The target was pullulanase from Bacillales.

Target sequence: MEITGHLIEEIIDPTGILEGQRYEFLLDIEVPEDDELYSEDGLSLRVLFYKDEKGSKILNYHFFFSDEKALDFALDEEEEKMVESYCRMNLPA

Starting nanobody, numbered sequentially along the chain: QWQLVESGGGLVQAGGSLRLSCTASGFTFSNFIMGWYRQTAGNEREWVAWISSSGRTKYADSVKGRFTISRDNAKNTVYLQMNSLKPEDTAVYYCAALDELELSRYSELYWGQGTPVTVSS

Structure prediction before any mutation:
């Protein structure tokens, strides 16, 4: 699994009650052609990413194809660490 | 299918108290910010209070010190304790919910059907 690009947007909490900053990442994902998740239309991962003064973490995620159908697949431990590291490195200054 | 059902509204004299309840079903209540809005005829809904999944609270200035929001996750219920009621608190009170784990720029509130409160002078 390889991350080939992303879009990022800060999510503003409309209630004003949540602590920290939240970002929606849309990650472009490439997998080998023999992978269950392979699609000629492209594979994406939506990540809700959290940041505060103490650190950062993934809050939630889901895979989807370019037709926007959500997929019921999970990241394994190494993939989750890779995604978390990618999002952390790409937060705005 | 999700549902929010308010109860506890009614007629009360100024200076009195009421306790509103809102019971939720069809979603993971403990992941949601819960809140209350109110609406008078011909006006937009006015925000009253929020309570986060962790129990943090926030109030509109007009109700601070008089209203208390609380939640019981075991009962899937949020409460609004309304004390020192004034005629201007007369409104239909609506339960509202927002999923903390599915936030996006397009997130919308879940709404109940409302419970009327009348405060007579």
């Amino acid at each position: 699994m390889e991350i080939t690009g992303h879009l990022i947007e800060e999510i503003i909490d409309p209630t004003g009650i949540l602590e920290g900053q939240r970002y929606e990442f849309l990650l472009d994902i490439e997998v080998p052609e023999d992978d269950e998740l392979y699609s000629e239309d492209g594979l994406s991962l939506r990540v809700l990413f959290y940041k505060d003064e103490k650190g950062s973490k993934i809050l939630n995620y889901h895979f989807f194809f370019s037709d926007e159908k959500a997929l019921d697949f999970a990241l394994d431990e190494e993939e989750e660490k890779m995604v978390e590291s990618y999002c952390r490195m790409n937060l705005p200054a | 299918q999700w549902q929010l059902v308010e109860s506890g509204g009614g007629l009360v004299q100024a200076g009195g108290s009421l306790r509103l309840s809102c019971t939720a079903s069809g979603f993971t209540f403990s992941n949601f910010i819960m809140g209350w809005y109110r609406q008078t005829a011909g006006n937009e809904r006015e925000w009253v209070a929020w309570i986060s999944s962790s129990g943090r609270t926030k109030y509109a200035d007009s109700v601070k010190g008089r209203f208390t929001i609380s939640r019981d996750n075991a009962k899937n219920t949020v409460y609004l304790q309304m004390n020192s009621l004034k005629p201007e608190d007369t409104a239909v009170y609506y339960c509202a919910a927002l999923d903390e784990l599915e936030l996006s720029r397009y997130s919308e509130l879940y709404w109940g059907q409302g419970t009327p409160v009348t405060v007579s002078s």

All structures and binding outcomes here were computed, and none was measured by experiment.

The L109F mutant was predicted to bind the target more avidly than its parent, the starting design. Leu109, in the binder's CDR3 loop, had made no lasting contact, whereas Phe109 lay against the target's Pro14 and Thr15. Aromatic faces pair well with proline rings, which probably accounted for the gain. This mutant became the parent.

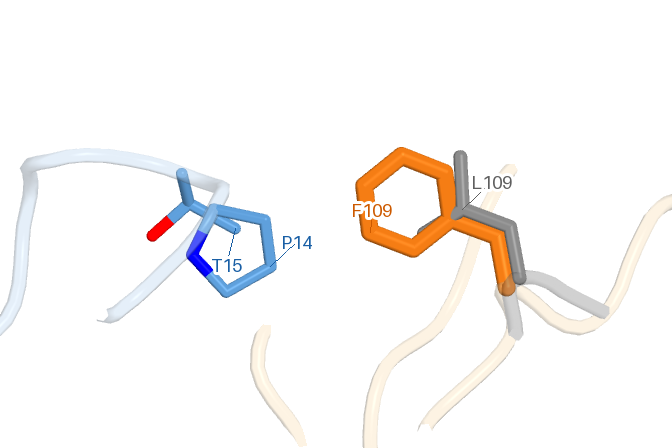
L109F beside target Pro14 and Thr15, with the old side chain in gray, the new one in orange and target residues in blue. Here and below, any dashes link polar atoms that lie close in one sampled model; the text goes by what most predictions agree on, which may be fewer bonds.

K58R+F109I looked like a worse binder than the parent in the prediction and was dropped. In CDR2, Arg58 kept the lysine's contact with target Ile17 and added a hydrogen bond to the backbone of Thr15. Binder Ile109, however, fell away from target Pro14 and Thr15. Losing the ring plausibly outweighed the new bond, although the changes were not separated.

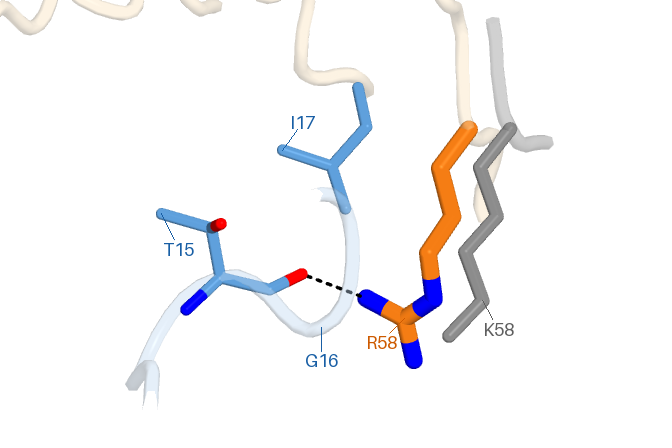
K58R with target Thr15, Gly16 and Ile17.

For I51L+L98Y, computed binding was far weaker than the parent's. Binder residue 51 only grazed target Ile17 in either form. In CDR3, Tyr98 extended the leucine's contact with target Pro14 to Thr15, and binder Leu103 reached target Ile11. These added contacts did not explain the decline, and neither change was kept.

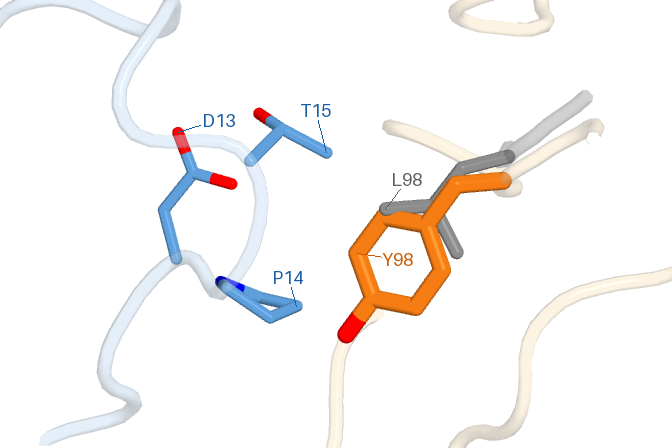
L98Y with target Asp13, Pro14 and Thr15.

The I51V+S104N mutant was expected to bind about as well as the parent, which stayed in place. Binder Val51 skimmed target Ile17 as the isoleucine had, and Asn104 in CDR3, like the serine, scarcely met target Ile11 and Glu24. Modest changes to such loosely engaged side chains apparently mattered little.

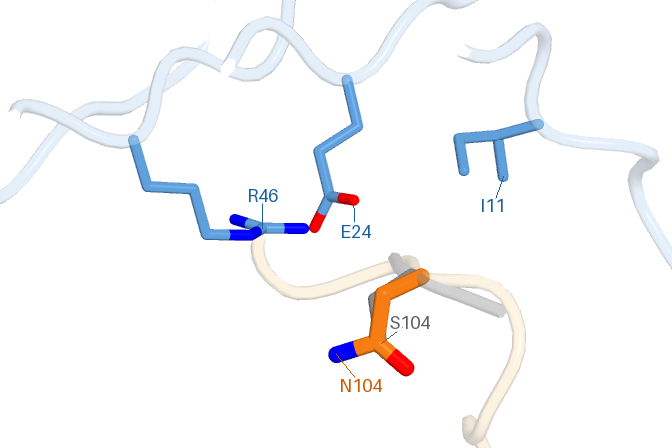
S104N with target Ile11, Glu24 and Arg46.

As modelled, R105V looked like neither a better nor a worse binder than the parent and was not adopted. Arg105 in CDR3 had formed a salt bridge with target Glu9, and valine simply rested against the same residue. The charge pair seemed dispensable, as often happens where water competes for both partners.

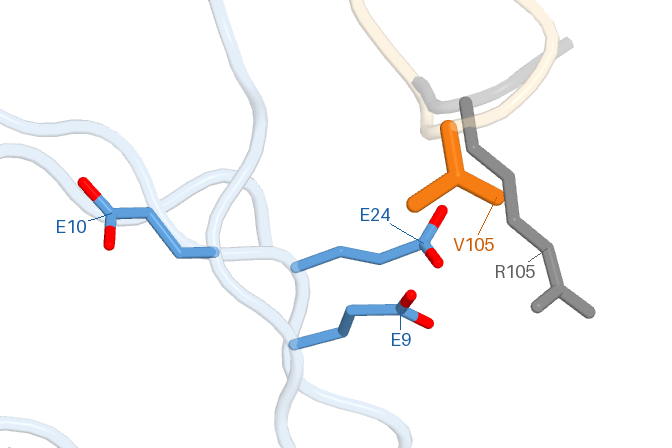
R105V with target Glu9, Glu10 and Glu24.

The predicted binding of I51F+S52L was far weaker than that of the parent, and the mutant was discarded. In the parent's CDR2, Ser52 had sat against target Ile17, while Ile51 hardly reached it. The mutant could not be placed reliably on the target, so its contacts were unknown. Extra bulk may have crowded the loop, but neither change could be blamed individually.

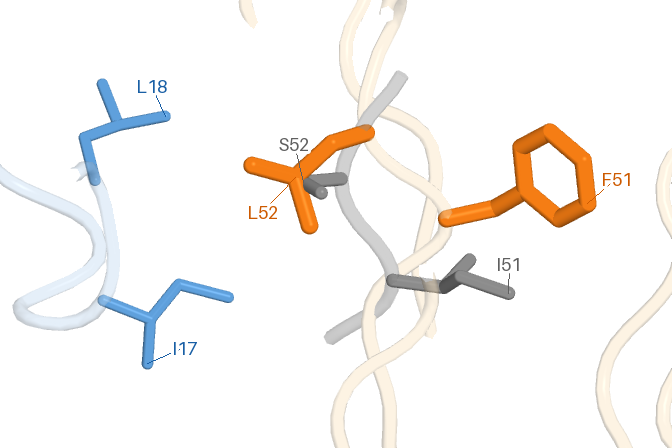
I51F+S52L with target Ile17 and Leu18.

E100Y was expected to bind far less avidly than the parent and was set aside. Glutamate and tyrosine at this CDR3 position both leaned on target Leu18, so the contacts offered no explanation. The charge or flexibility of glutamate may have served the loop in a way that a rigid ring could not.

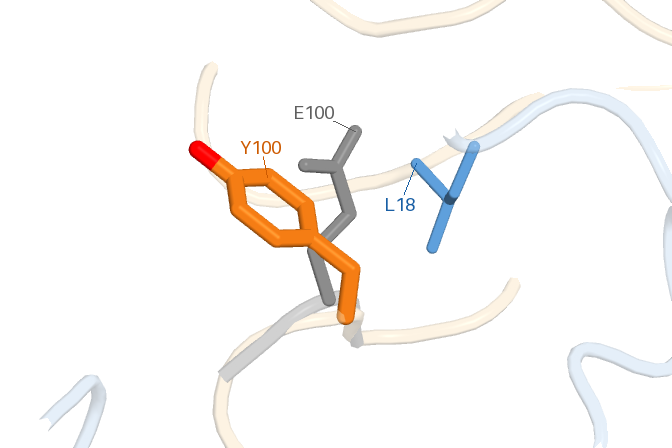
E100Y with target Leu18.

L101Y+F109Y looked no better and no worse than the parent in the prediction, so the parent was retained. Binder residue 101 shifted its packing from target Asn60 to Leu59 but kept its backbone hydrogen bond to Asn60, a kind of bond that needs no particular side chain. Binder Tyr109 still covered target Pro14, though no longer Thr15. Preserving the backbone bond and an aromatic ring seemed to suffice.

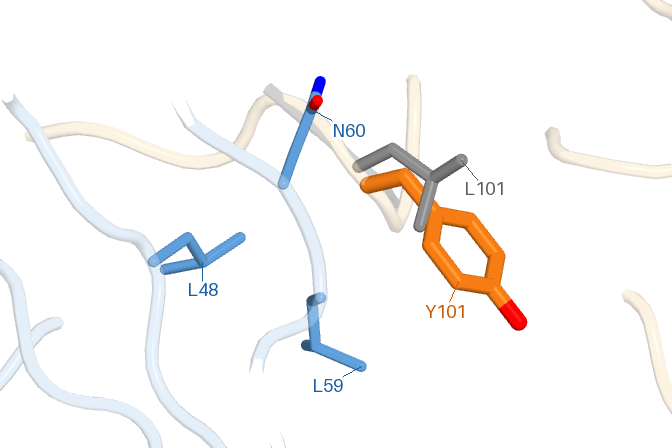
L101Y with target Leu48, Leu59 and Asn60.

For W50G+S52T, modelled binding fell far below that of the parent, and both changes were rejected. Trp50 and Ser52 of CDR2 had lain against target Thr15 and Ile17, respectively, but no dependable arrangement of the mutant complex emerged. Glycine removed a broad indole surface and threonine added a branch near the backbone. Either could have unsettled this side of the interface.

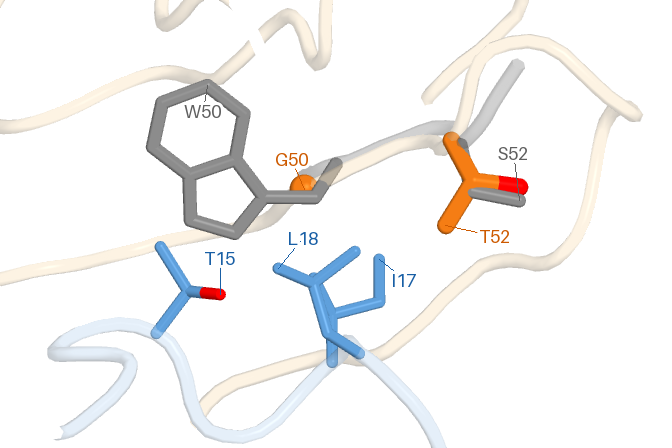
W50G+S52T with target Thr15, Ile17 and Leu18.

The S104W+S107Y mutant was predicted to bind more avidly than the parent. Where binder Ser104 had only brushed the surface, Trp104 spread across the target's strands at Glu24, Arg46, Val47, Leu48, Asn60 and His62. An indole suits such a mixed patch, since it can cover both nonpolar groups and the carbon stems of polar side chains. Binder Tyr107 met target Pro14, where serine had made no stable contact. Elsewhere in CDR3, Leu103 gained contact with target Ile11, and Arg105 formed a backbone hydrogen bond to target Glu24. Both changes passed into the new parent.

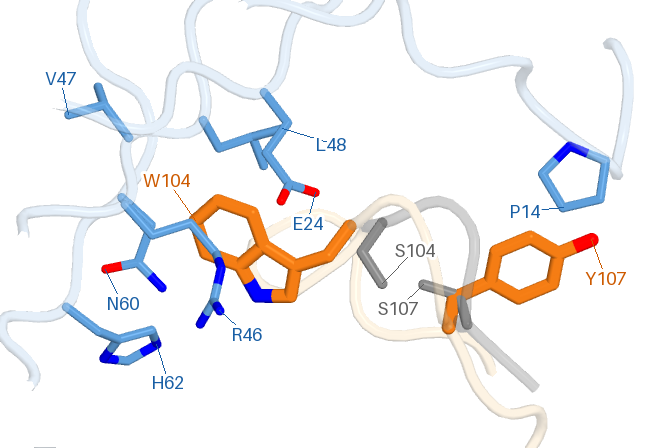
S104W+S107Y with target Pro14, Glu24, Arg46, Val47, Leu48, Asn60 and His62.

In the model, L98F looked like a far worse binder than this parent and was not kept. Binder Phe98 touched target Thr15 as well as Pro14, and binder Leu103 reached target Arg22. However, the hydrogen bond from binder Glu102 to target His62 disappeared, as did the backbone bond from binder Arg105 to target Glu24. A ring at 98 may have displaced the rest of CDR3, which would also fit the earlier mutant carrying Tyr98.

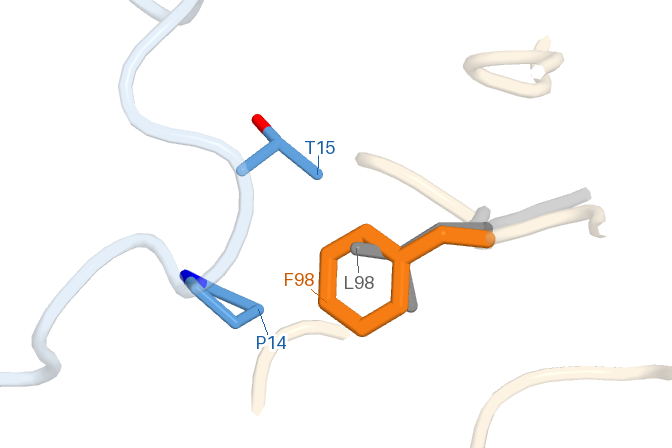
L98F with target Pro14 and Thr15.

The computed binding of Y107F was weaker than the parent's, so tyrosine stayed. Both rings rested on target Pro14, but the mutant lacked the hydrogen bond between binder Glu102 and target His62. The hydroxyl may have helped to position the loop, although it showed no bond of its own to the target.

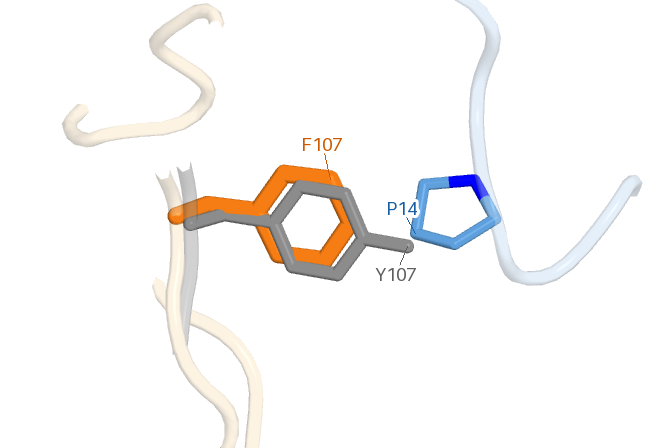
Y107F with target Pro14.

I33S+L103W was expected to bind far less avidly than the parent and was discarded. In CDR1, Ile33 had contacted target Thr15, Ile17 and Leu18, whereas serine only skirted the latter two. Binder Trp103 added target Ile12 and Asp13 to the leucine's Ile11 and Pro14. Its CDR3 neighbours gained some contacts, but Trp104 lost target Val47 and Asn60, and Glu102 lost its bond to target His62. Thinner packing in CDR1, a shifted CDR3 or both could have been responsible.

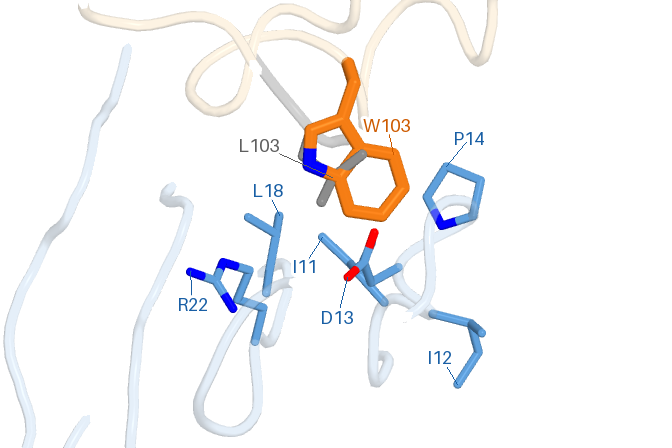
L103W with target Ile11, Ile12, Asp13, Pro14, Leu18 and Arg22.

F32Y+L101R looked like a poorer binder than the parent when modelled, and it went no further. Residue 32 of CDR1 had no persistent target contact in either form. Binder Arg101 preserved the backbone bond to target Asn60, moved its packing from Leu59 to Asn60, and hydrogen-bonded to the Leu59 backbone. These exchanges gave no clear reason for the loss.

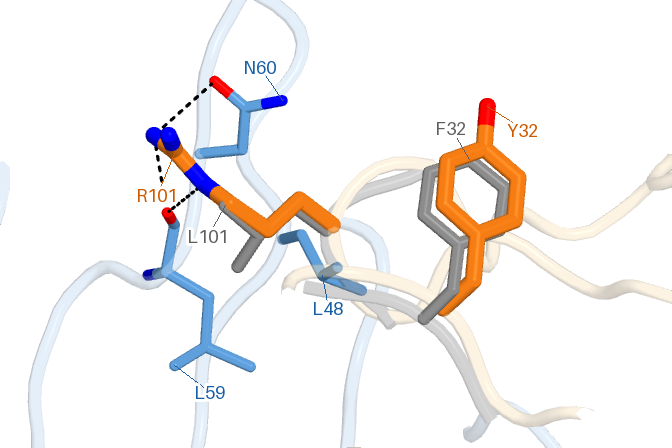
F32Y+L101R with target Leu48, Leu59 and Asn60.

For I33T+R105V, predicted binding was stronger than the parent's. Binder Thr33 kept contact with target Thr15 while giving up Ile17 and Leu18. Binder Val105 replaced the salt bridge to target Glu9 with packing against Glu9 and Glu24, and retained the backbone bond to Glu24. Binder Trp104 lost touch with target Asn60. R105V alone had been neutral, but in a different parent, so the gain could not be assigned to either change. The double mutant became the parent.

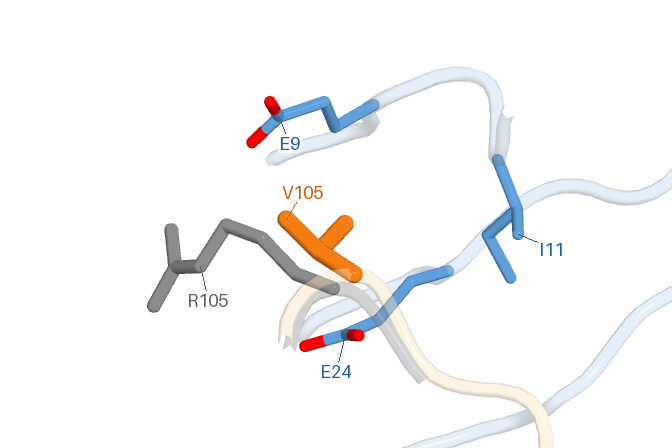
R105V with target Glu9, Ile11 and Glu24.

The L103V+F109I mutant was predicted to bind less avidly than the new parent and was dropped. The binder's shorter Val103 held target Pro14 but no longer reached Ile11. Binder residues 109 and 98 both lost Pro14, although Trp104 regained target Asn60. Sparser cover around the target's proline loop was a plausible cause, consistent with the earlier mutant carrying Ile109.

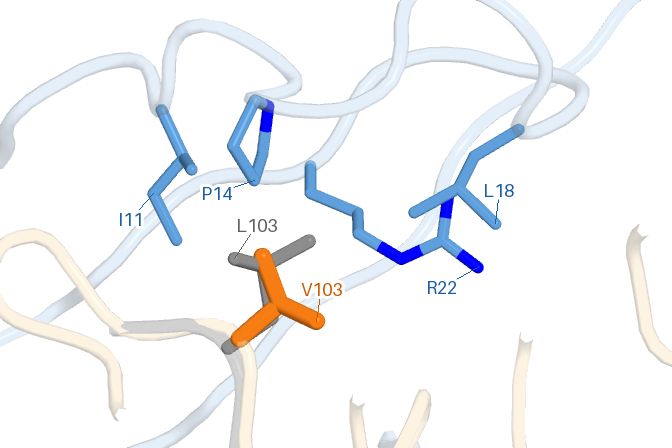
L103V with target Ile11, Pro14, Leu18 and Arg22.

By prediction, F109W looked like neither a better nor a worse binder than the parent, and phenylalanine remained. The larger ring lay on target Thr15 instead of Pro14, while binder Trp50 lost contact with target Ile17. Position 109 appeared to accept different aromatic rings as long as they reached this target loop.

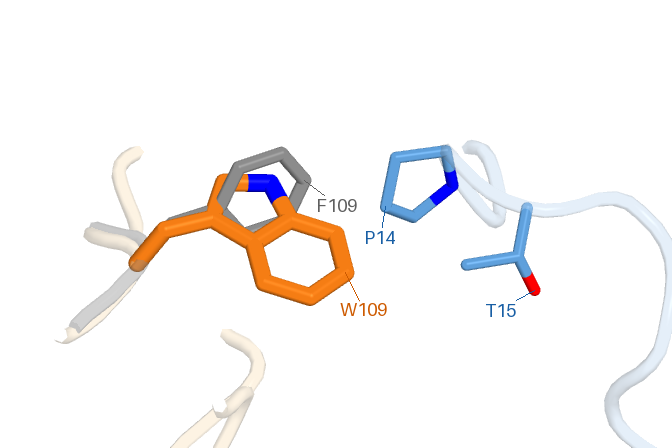
F109W with target Pro14 and Thr15.

With W104S, computed binding was weaker than that of the parent, so tryptophan was retained. Serine gave up the broad contact with the target's strands and merely grazed Ile11 and Glu24. Binder Val105 lost its packing and backbone bond to target Glu24, and binder Leu103 moved from target Pro14 to Leu48. New packing of binder Glu102 on target His62 evidently did not compensate. This reversal isolated a contribution from Trp104, probably both as a contact surface and as a brace for its neighbours.

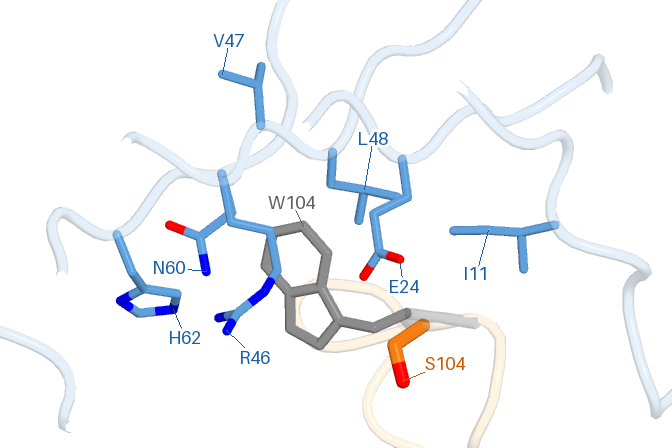
W104S with target Ile11, Glu24, Arg46, Val47, Leu48, Asn60 and His62.

The best design overall carried I33T+S104W+R105V+S107Y+L109F. Its interface was modelled with confidence, and it was predicted to bind far better than the starting nanobody.

Final sequence: QWQLVESGGGLVQAGGSLRLSCTASGFTFSNFTMGWYRQTAGNEREWVAWISSSGRTKYADSVKGRFTISRDNAKNTVYLQMNSLKPEDTAVYYCAALDELELWVYYEFYWGQGTPVTVSS

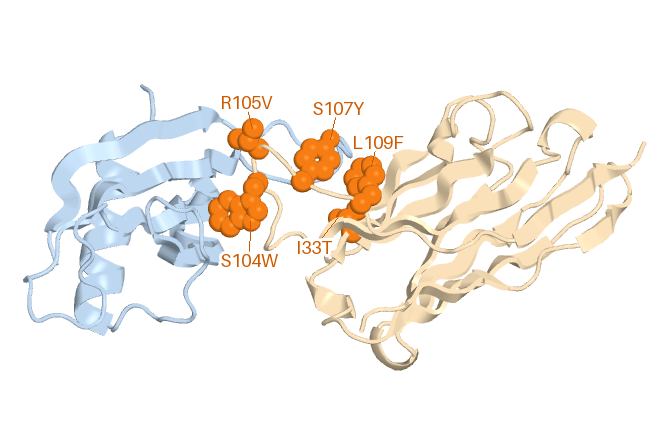
The whole final complex, with the target in pale blue, the binder in pale orange and side chains that differ from the start as orange spheres.

The predictions favored a binder whose CDR3 covered both the target's strands and its loop around Pro14. On the strands, this meant tryptophan at binder position 104, supported by hydrogen bonds from Glu102 to target Asn60 and His62 and by backbone bonds from positions 101 and 105. Valine served at 105, with no need for a salt bridge. Around target Pro14, the preferred binder residues were tyrosine at 107, an aromatic ring at 109 and leucines at 98 and 103. The target stretch from Thr15 to Glu19 was held by the binder's Thr33, Trp50, Ser52, Lys58 and Glu100, together with a salt bridge from Arg56 to target Glu19.

The predictions disfavored aromatic rings at binder positions 98 and 100, serine at 104 and removal of the hydroxyl at 107. On the less direct evidence of paired changes, they also discouraged isoleucine at 109, resizing Leu103, serine at 33, arginine at 101 and disturbing Trp50 or Ser52. Added bulk was favored chiefly where the original side chain had made little or no contact with the target.